The target is a transposase family protein from an unclassified Spiroplasma.

Target sequence: MTYFELKDKSDQYFRKIVGINKLVFNEILNILLEHQKLKTTIGGRPYKMSIEDRLVMSLRYLYENRTYHSIGAEYGMVDTTALRNIRSIEDILIKNNKFNNLTNKNIFLKRRIKK

Starting minibinder sequence: MKGMSKKELLARALELFNKAAPKFTTEGNKELGIEVLKDMNKEELIAFIELMEERMDDILNAPSKEEGNIAIANVVMEADEKGDEELERLLAAQ

Co-folded model of the target and the binder:
């Protein structure tokens, strides 16, 4: 399931698929877009998948309690590639001050192993 | 507010949301917020209204559009959580 398929659905449908509403999704997307622009300027590797689709995949992984293999198969990639994509998104967000100011970031951390 | 209809609650929620409009970074963000509010149930709308009324001065005085926009997004997310908590409570009560 892609961002293009979801963007025109109702917010209630969207929230039930990805776990957050469209406004919060867009704020997170803006954080990722700013990071992507910086990475491109300093010569970082481009991702084949759009940033929007990577965020959708990452949110569904967390919200649906999927394995990397399962979510990767749905998006046409092997588990190690899915892991790399999802971890990249999580790492960007965890380090970001704007994201850290979002309430209920537990949606993203729900599946992380706690010490 | 418990006696208000969903239509009346939405009208009040939109009034408060539009009062915060100077803090949005784009018109697209405003349009998404309106869409989100239109899909809220009564409990979520009540929570949104109460939180916006409580936080409006802080939102309007935020040091940047981005910080104000995040504060509004937090209100929306917390309102969603209140709806989810009430549903969980009702299901647990059987």

All structures here are predicted, and the rankings come from computation rather than measured affinity.

The first mutant combines E66->K and E81->D on the binder's helix 4, and ranks far worse than the starting design, which serves as the baseline. In the baseline, E66 forms a salt bridge with target K98, and E81 hydrogen bonds to target N104. One edit reverses a charge and the other shortens a side chain, so either could break a contact. The mutant cannot be placed reliably on the target, and the two effects cannot be separated.

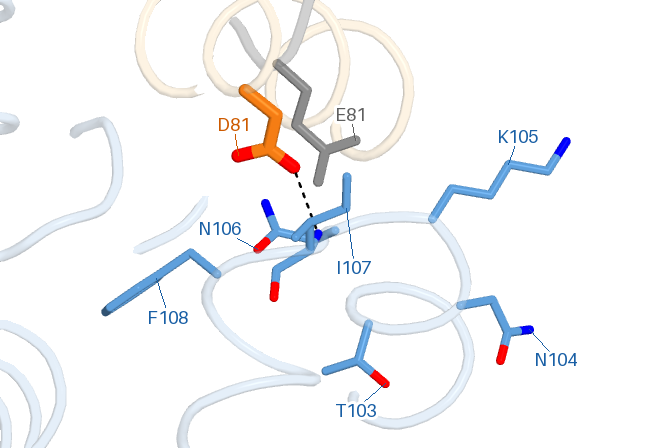
Binder E81->D near target T103, N104 and K105, with the old side chain in gray, the new one in orange and target residues in blue. Dashes in these pictures mark polar contacts in a single prediction; the description keeps to bonds found in a majority of the models.

Pairing V36->N with E81->D also ranks far worse. Binder V36, on helix 2, rests against target D11 and N21, and the edit trades its compact hydrocarbon for a polar amide. No dependable binding arrangement emerges. E81->D is common to both mutants so far, which makes it a suspect, but each time it comes with another edit that could be responsible.

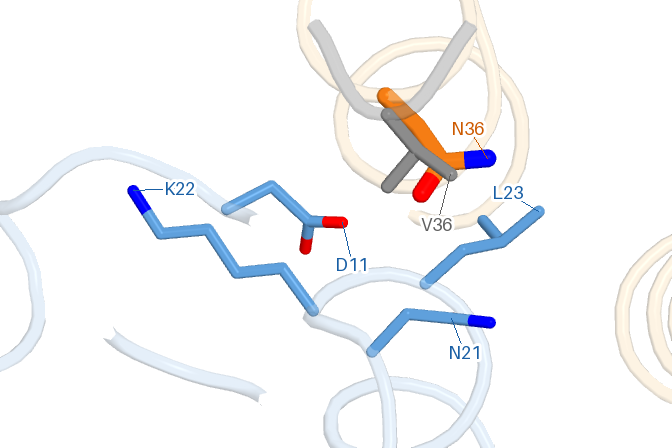
Binder V36->N, overlaid on the baseline's pose, beside target D11, N21, K22 and L23.

With E66->R and A73->K, the design again ranks far worse. Binder A73, on helix 4, only grazes target L23, V24, E27 and L102. A long, charged lysine may not fit this mostly hydrophobic patch, while arginine at binder position 66 would face the like charge of target K98. Both explanations are tentative, since the mutant's position on the target is uncertain.

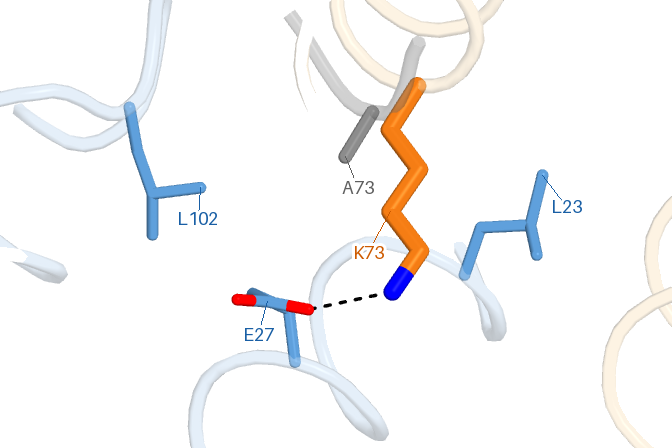
Binder A73->K among target L23, E27 and L102.

G28->K, on helix 2, ranks better and becomes the baseline. The glycine has no consistent contact with the target, and the lysine only brushes target N26. The gains appear elsewhere: binder N29 now lies against target L23, binder D39 against target Q12, and binder I70 against target K98. Lysine favors a helix much more than glycine does, so the edit may work by steadying helix 2.

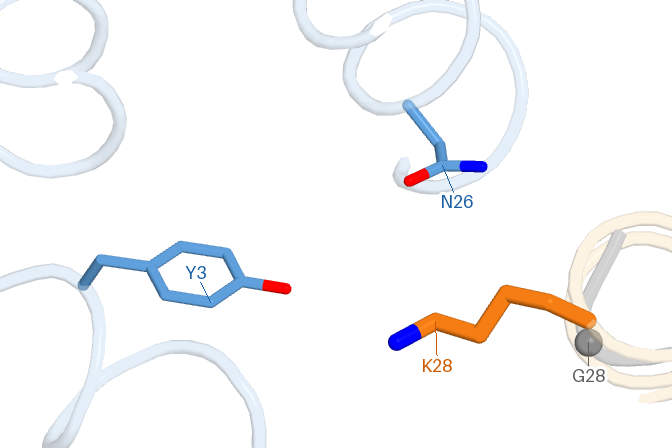
Binder G28->K with target Y3 and N26.

The single edit V76->N ranks worse than this new baseline. Binder V76, on helix 4, leans on target L23, and asparagine keeps that contact. The likely difference is chemical: valine gives the leucine a nonpolar partner, whereas an amide in the same place loses access to water and gets no hydrogen bond from the leucine side chain in return.

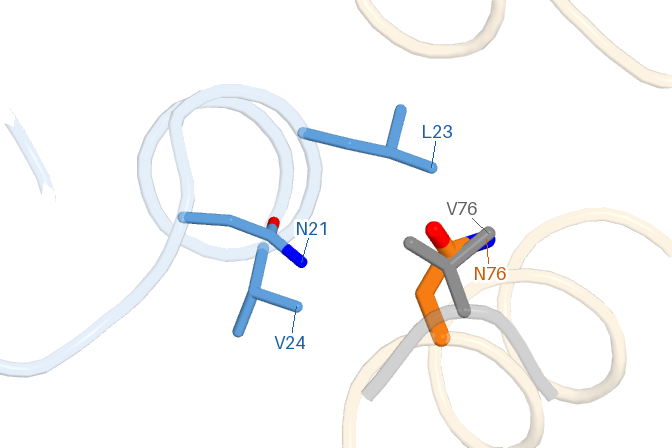
Binder V76->N next to target N21, L23 and V24.

On its own, E66->K ranks worse. Binder K66 still touches target K98, but the salt bridge to it is replaced by one to target E34. Farther along helix 4, binder D80 loses its salt bridge with target R15. The new charge pair apparently does not make up for these losses, and the baseline keeps E66.

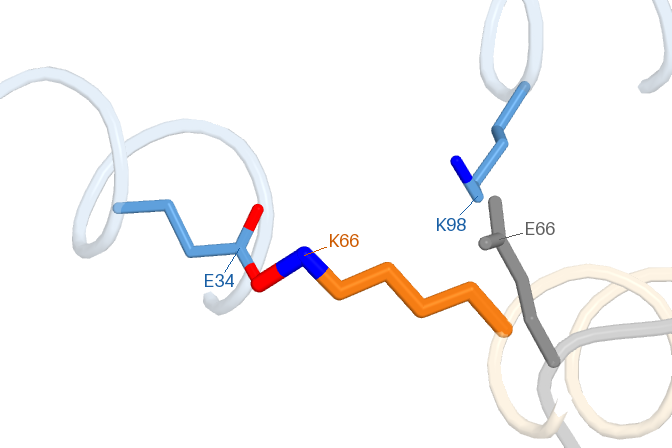
Binder E66->K with target E34 and K98.

A mutant carrying N29->L and V76->Q ranks far worse. In the baseline, N29 on helix 2 touches target L23 and hydrogen bonds to target N26 and E27, bonds that a leucine side chain cannot make. Glutamine at binder position 76 would again set a polar group against target L23. Either could hurt, but the modelled complex is too uncertain to show what happens to the contacts.

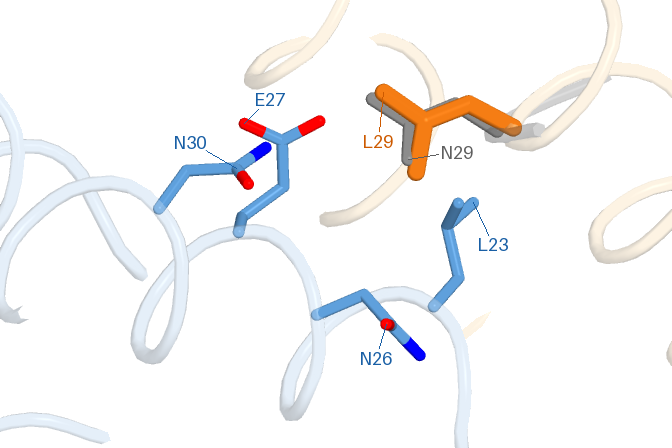
Binder N29->L near target L23, N26, E27 and N30.

V36->E alone ranks far worse, and the binder no longer settles into a credible position. The valine it replaces sits against target D11 and N21. Glutamate is longer and would bring a negative charge up to that aspartate, so repulsion and crowding are both plausible causes.

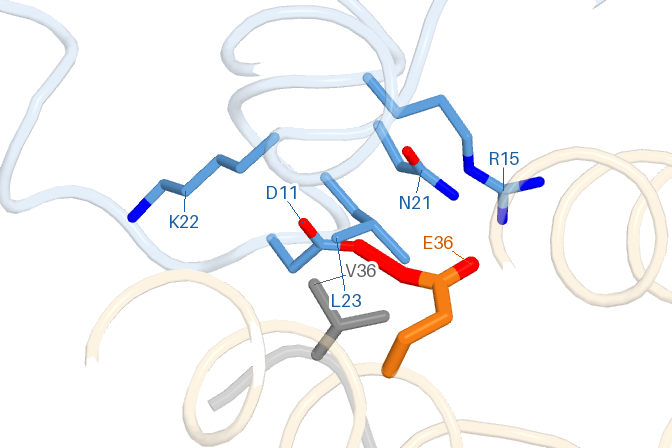
Binder V36->E with target D11, R15, N21, K22 and L23.

The edit N74->D also ranks far worse. Binder N74, on helix 4, hydrogen bonds to the backbone of target N101 and T103 and lies against target L102. Aspartate retains only a hydrogen bond to target T103, and binder D39 also loses its packing against target Q12. The two side chains are nearly the same shape, but asparagine can both donate and accept hydrogen bonds, while charged aspartate only accepts. This stretch of target backbone probably needs the donor.

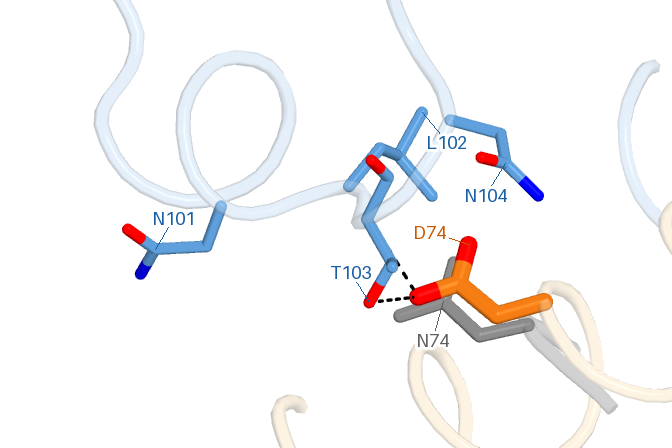
Binder N74->D alongside target N101, L102, T103 and N104.

Shortening an acid on helix 2 with E35->D gives a mutant that ranks far worse. Binder E35 lies along target K22 and forms a salt bridge with it, whereas D35 makes no lasting contact with the target. Binder N29 and L32 also come away from target L23. Since the charge is unchanged, glutamate's extra reach seems to be what matters.

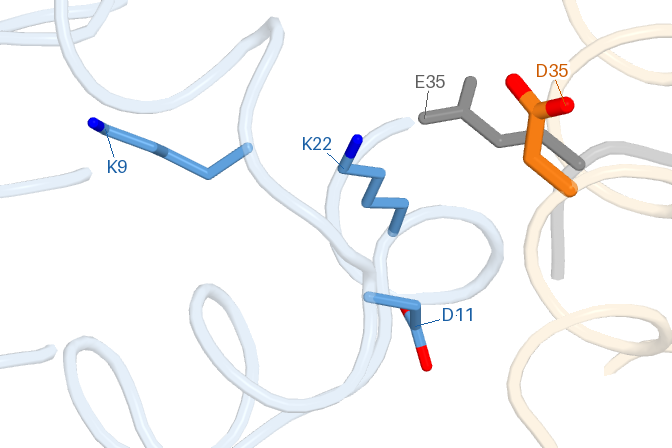
Binder E35->D near target K9, D11 and K22.

D80->W ranks far worse as well. In the baseline, D80 on helix 4 forms a salt bridge with target R15 and a hydrogen bond with target N21. Tryptophan removes the charge and adds a large ring system that may not fit between these polar residues. There is no trustworthy model of the bound mutant to confirm this.

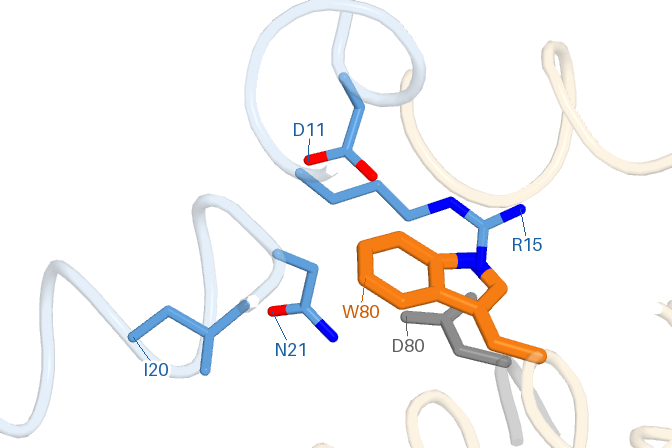
Binder D80->W with target D11, R15, I20 and N21.

Together, T25->M and D80->P rank better, and both join K28 in the baseline. Binder T25, in a loop, makes no regular contact, but methionine reaches target L23 and adds nonpolar surface around it. Binder P80 stays against target R15 while giving up the salt bridge and the hydrogen bond to target N21. Neither edit is tested alone, so neither can take the credit. The aspartate's polar contacts are dispensable in this pairing, which suggests that bulk is part of tryptophan's problem at the same position.

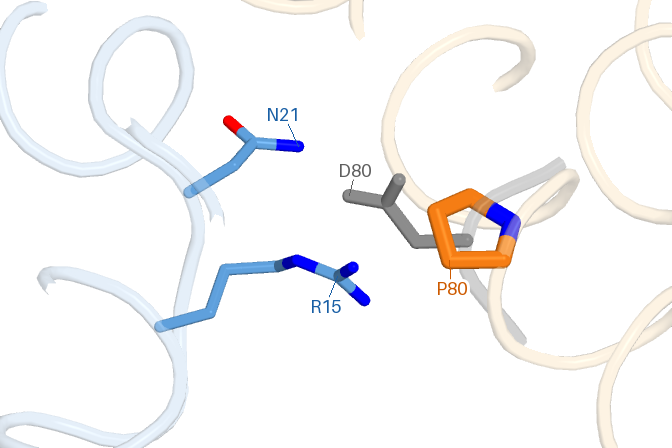
Binder D80->P beside target R15 and N21.

Enlarging two helix 2 residues with L32->F and V36->I ranks worse. Binder F32 touches target K22, L23 and N26, just as the leucine does, and binder I36 adds target L23 to the valine's contacts. Elsewhere, packing is lost between binder N29 and target L23, binder D39 and target D11, and binder P80 and target R15. One or both of the larger side chains may be propping the surfaces apart.

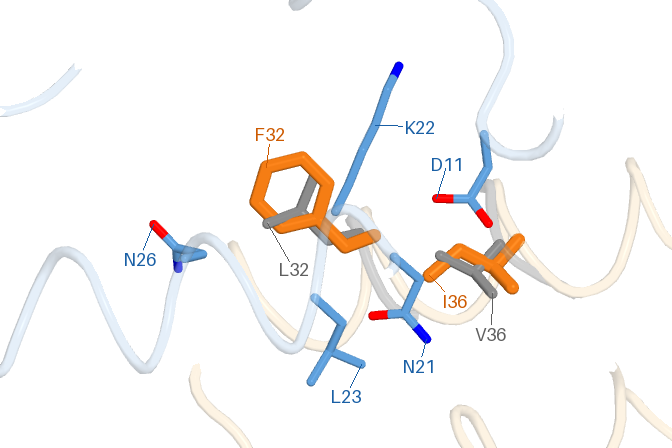
Binder L32->F and V36->I with target D11, N21, K22, L23 and N26.

E44->S, on helix 3, ranks about level with the baseline and is not carried forward. The salt bridge from binder E44 to target R15 disappears, serine finds no stable contact in its place, and binder P80 also loses touch with that arginine. This bridge seems to contribute little, perhaps because binder D84 offers the arginine another acidic partner.

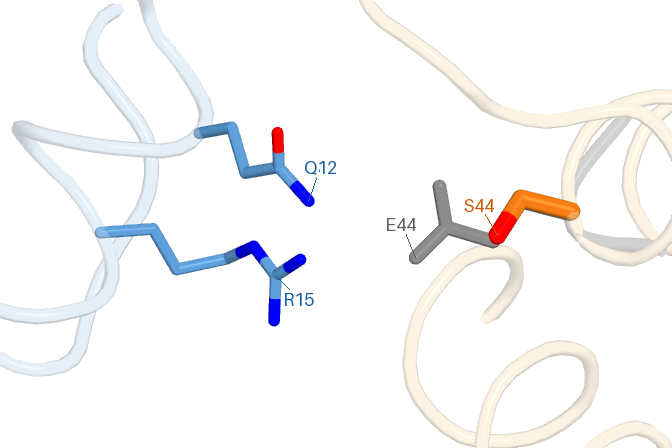
Binder E44->S near target Q12 and R15.

The V36->S mutant ranks better and takes over as the baseline. Where valine simply rests against target D11 and N21, serine hydrogen bonds to the aspartate. New packing also appears between binder E35 and target D11, binder A73 and target L23, and binder M77 and target I20. A small hydroxyl suits an acidic neighbor and may let both helices sit closer, a reading consistent with the lower ranks of the mutants carrying asparagine, glutamate or isoleucine here.

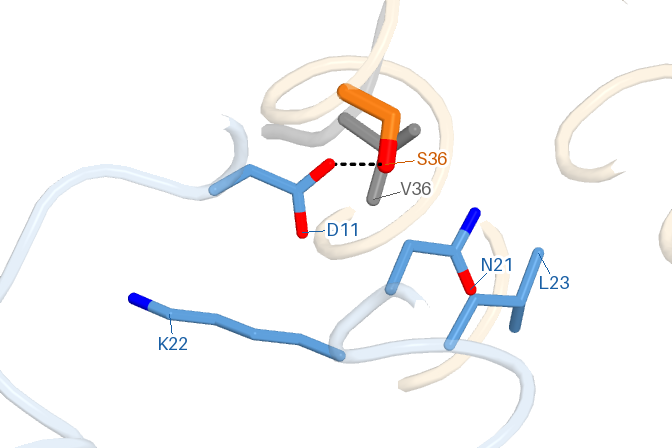
Binder V36->S beside target D11, N21, K22 and L23.

Combining L32->Q with A73->L ranks far worse. Binder Q32 still meets target K22 and L23 but loses target N26. Binder L73 extends beyond target L23 to E27 and L102, and binder M77 also gains contact with target L102. However, binder E35 loses its contacts with target D11 and K22, including the salt bridge. That loss echoes E35->D and may outweigh the added packing, though it cannot be assigned to either edit.

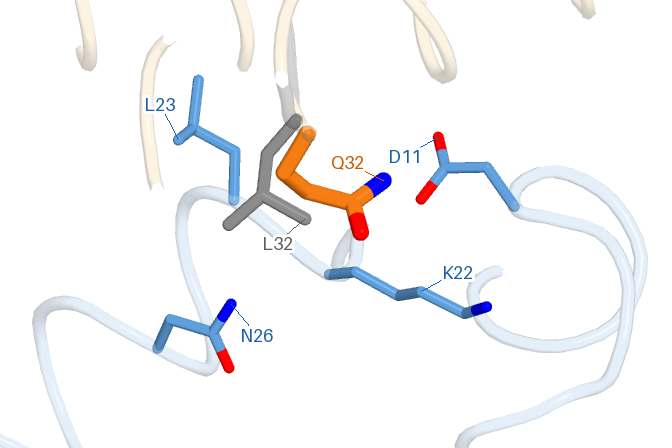
Binder L32->Q with target D11, K22, L23 and N26.

G33->I plus E44->W ranks far worse, leaving no convincing placement on the target. Binder G33, on helix 2, lies at the very edge of target L23, where there may be no room for a branched side chain. Tryptophan removes the charge that pairs binder E44 with target R15, but serine does that at no clear cost. Added bulk at one or both positions is the likelier cause.

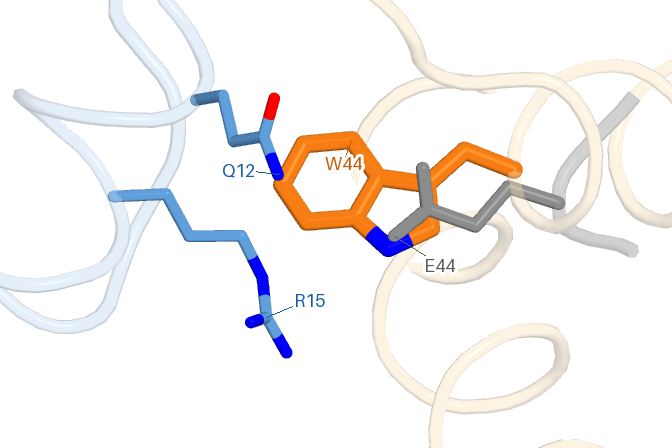
Binder E44->W next to target Q12 and R15.

The mutant with L32->Y and S36->L ranks far worse. Tyrosine puts a large ring where binder L32 fits against target K22, L23 and N26, and leucine lacks the hydroxyl that links binder S36 to target D11. The predicted complex is too doubtful for new contacts to be read, but the result agrees with the earlier enlargement of these same two positions.

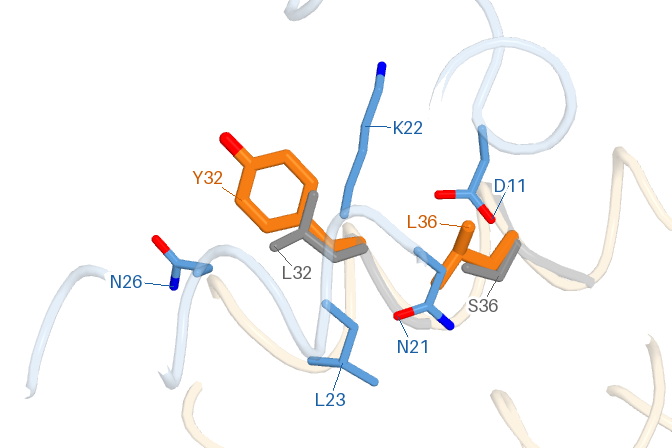
Binder L32->Y and S36->L, overlaid on the baseline's pose, with target D11, N21, K22, L23 and N26.

The best design overall carries T25->M, G28->K, V36->S and D80->P. It ranks far better than the starting design, and its interface is predicted with confidence.

Final sequence: MKGMSKKELLARALELFNKAAPKFMTEKNKELGIESLKDMNKEELIAFIELMEERMDDILNAPSKEEGNIAIANVVMEAPEKGDEELERLLAAQ

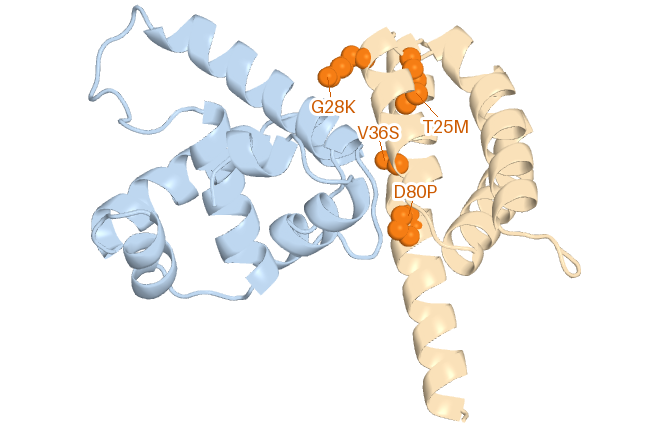
The whole final complex, with the target in pale blue, the binder in pale orange and the side chains that differ from the start as orange spheres.

Against this target, the predictions favor a binder whose helices 2 and 4 surround target L23 with nonpolar side chains of modest size. Binder L32, A73 and V76 do this, joined by M25 from the loop, and a polar amide at position 76 ranks worse even when the contact survives. Binder I70 and M77 extend the packing toward target L102 and V24, respectively, though neither is tested by an edit.

Around that patch, the favored polar residues are closely matched to their partners. Binder position 35 needs glutamate's reach to target K22, position 74 an amide for the backbone of target N101 and T103, and position 36 a small hydrogen bond donor for target D11. Lysine is preferred to glycine at binder position 28, possibly for the helix's sake. Near target R15 there is more freedom: the binder's acid at 44 can go with little effect, and proline is accepted at 80 alongside M25.

The predictions disfavor a negative charge at binder position 36 or 74, a shorter acid at 35, a positive charge at 66 and tryptophan at 80. Mutants with larger side chains at binder positions 32, 33, 44 or 73 also rank worse, although that evidence comes only from paired edits.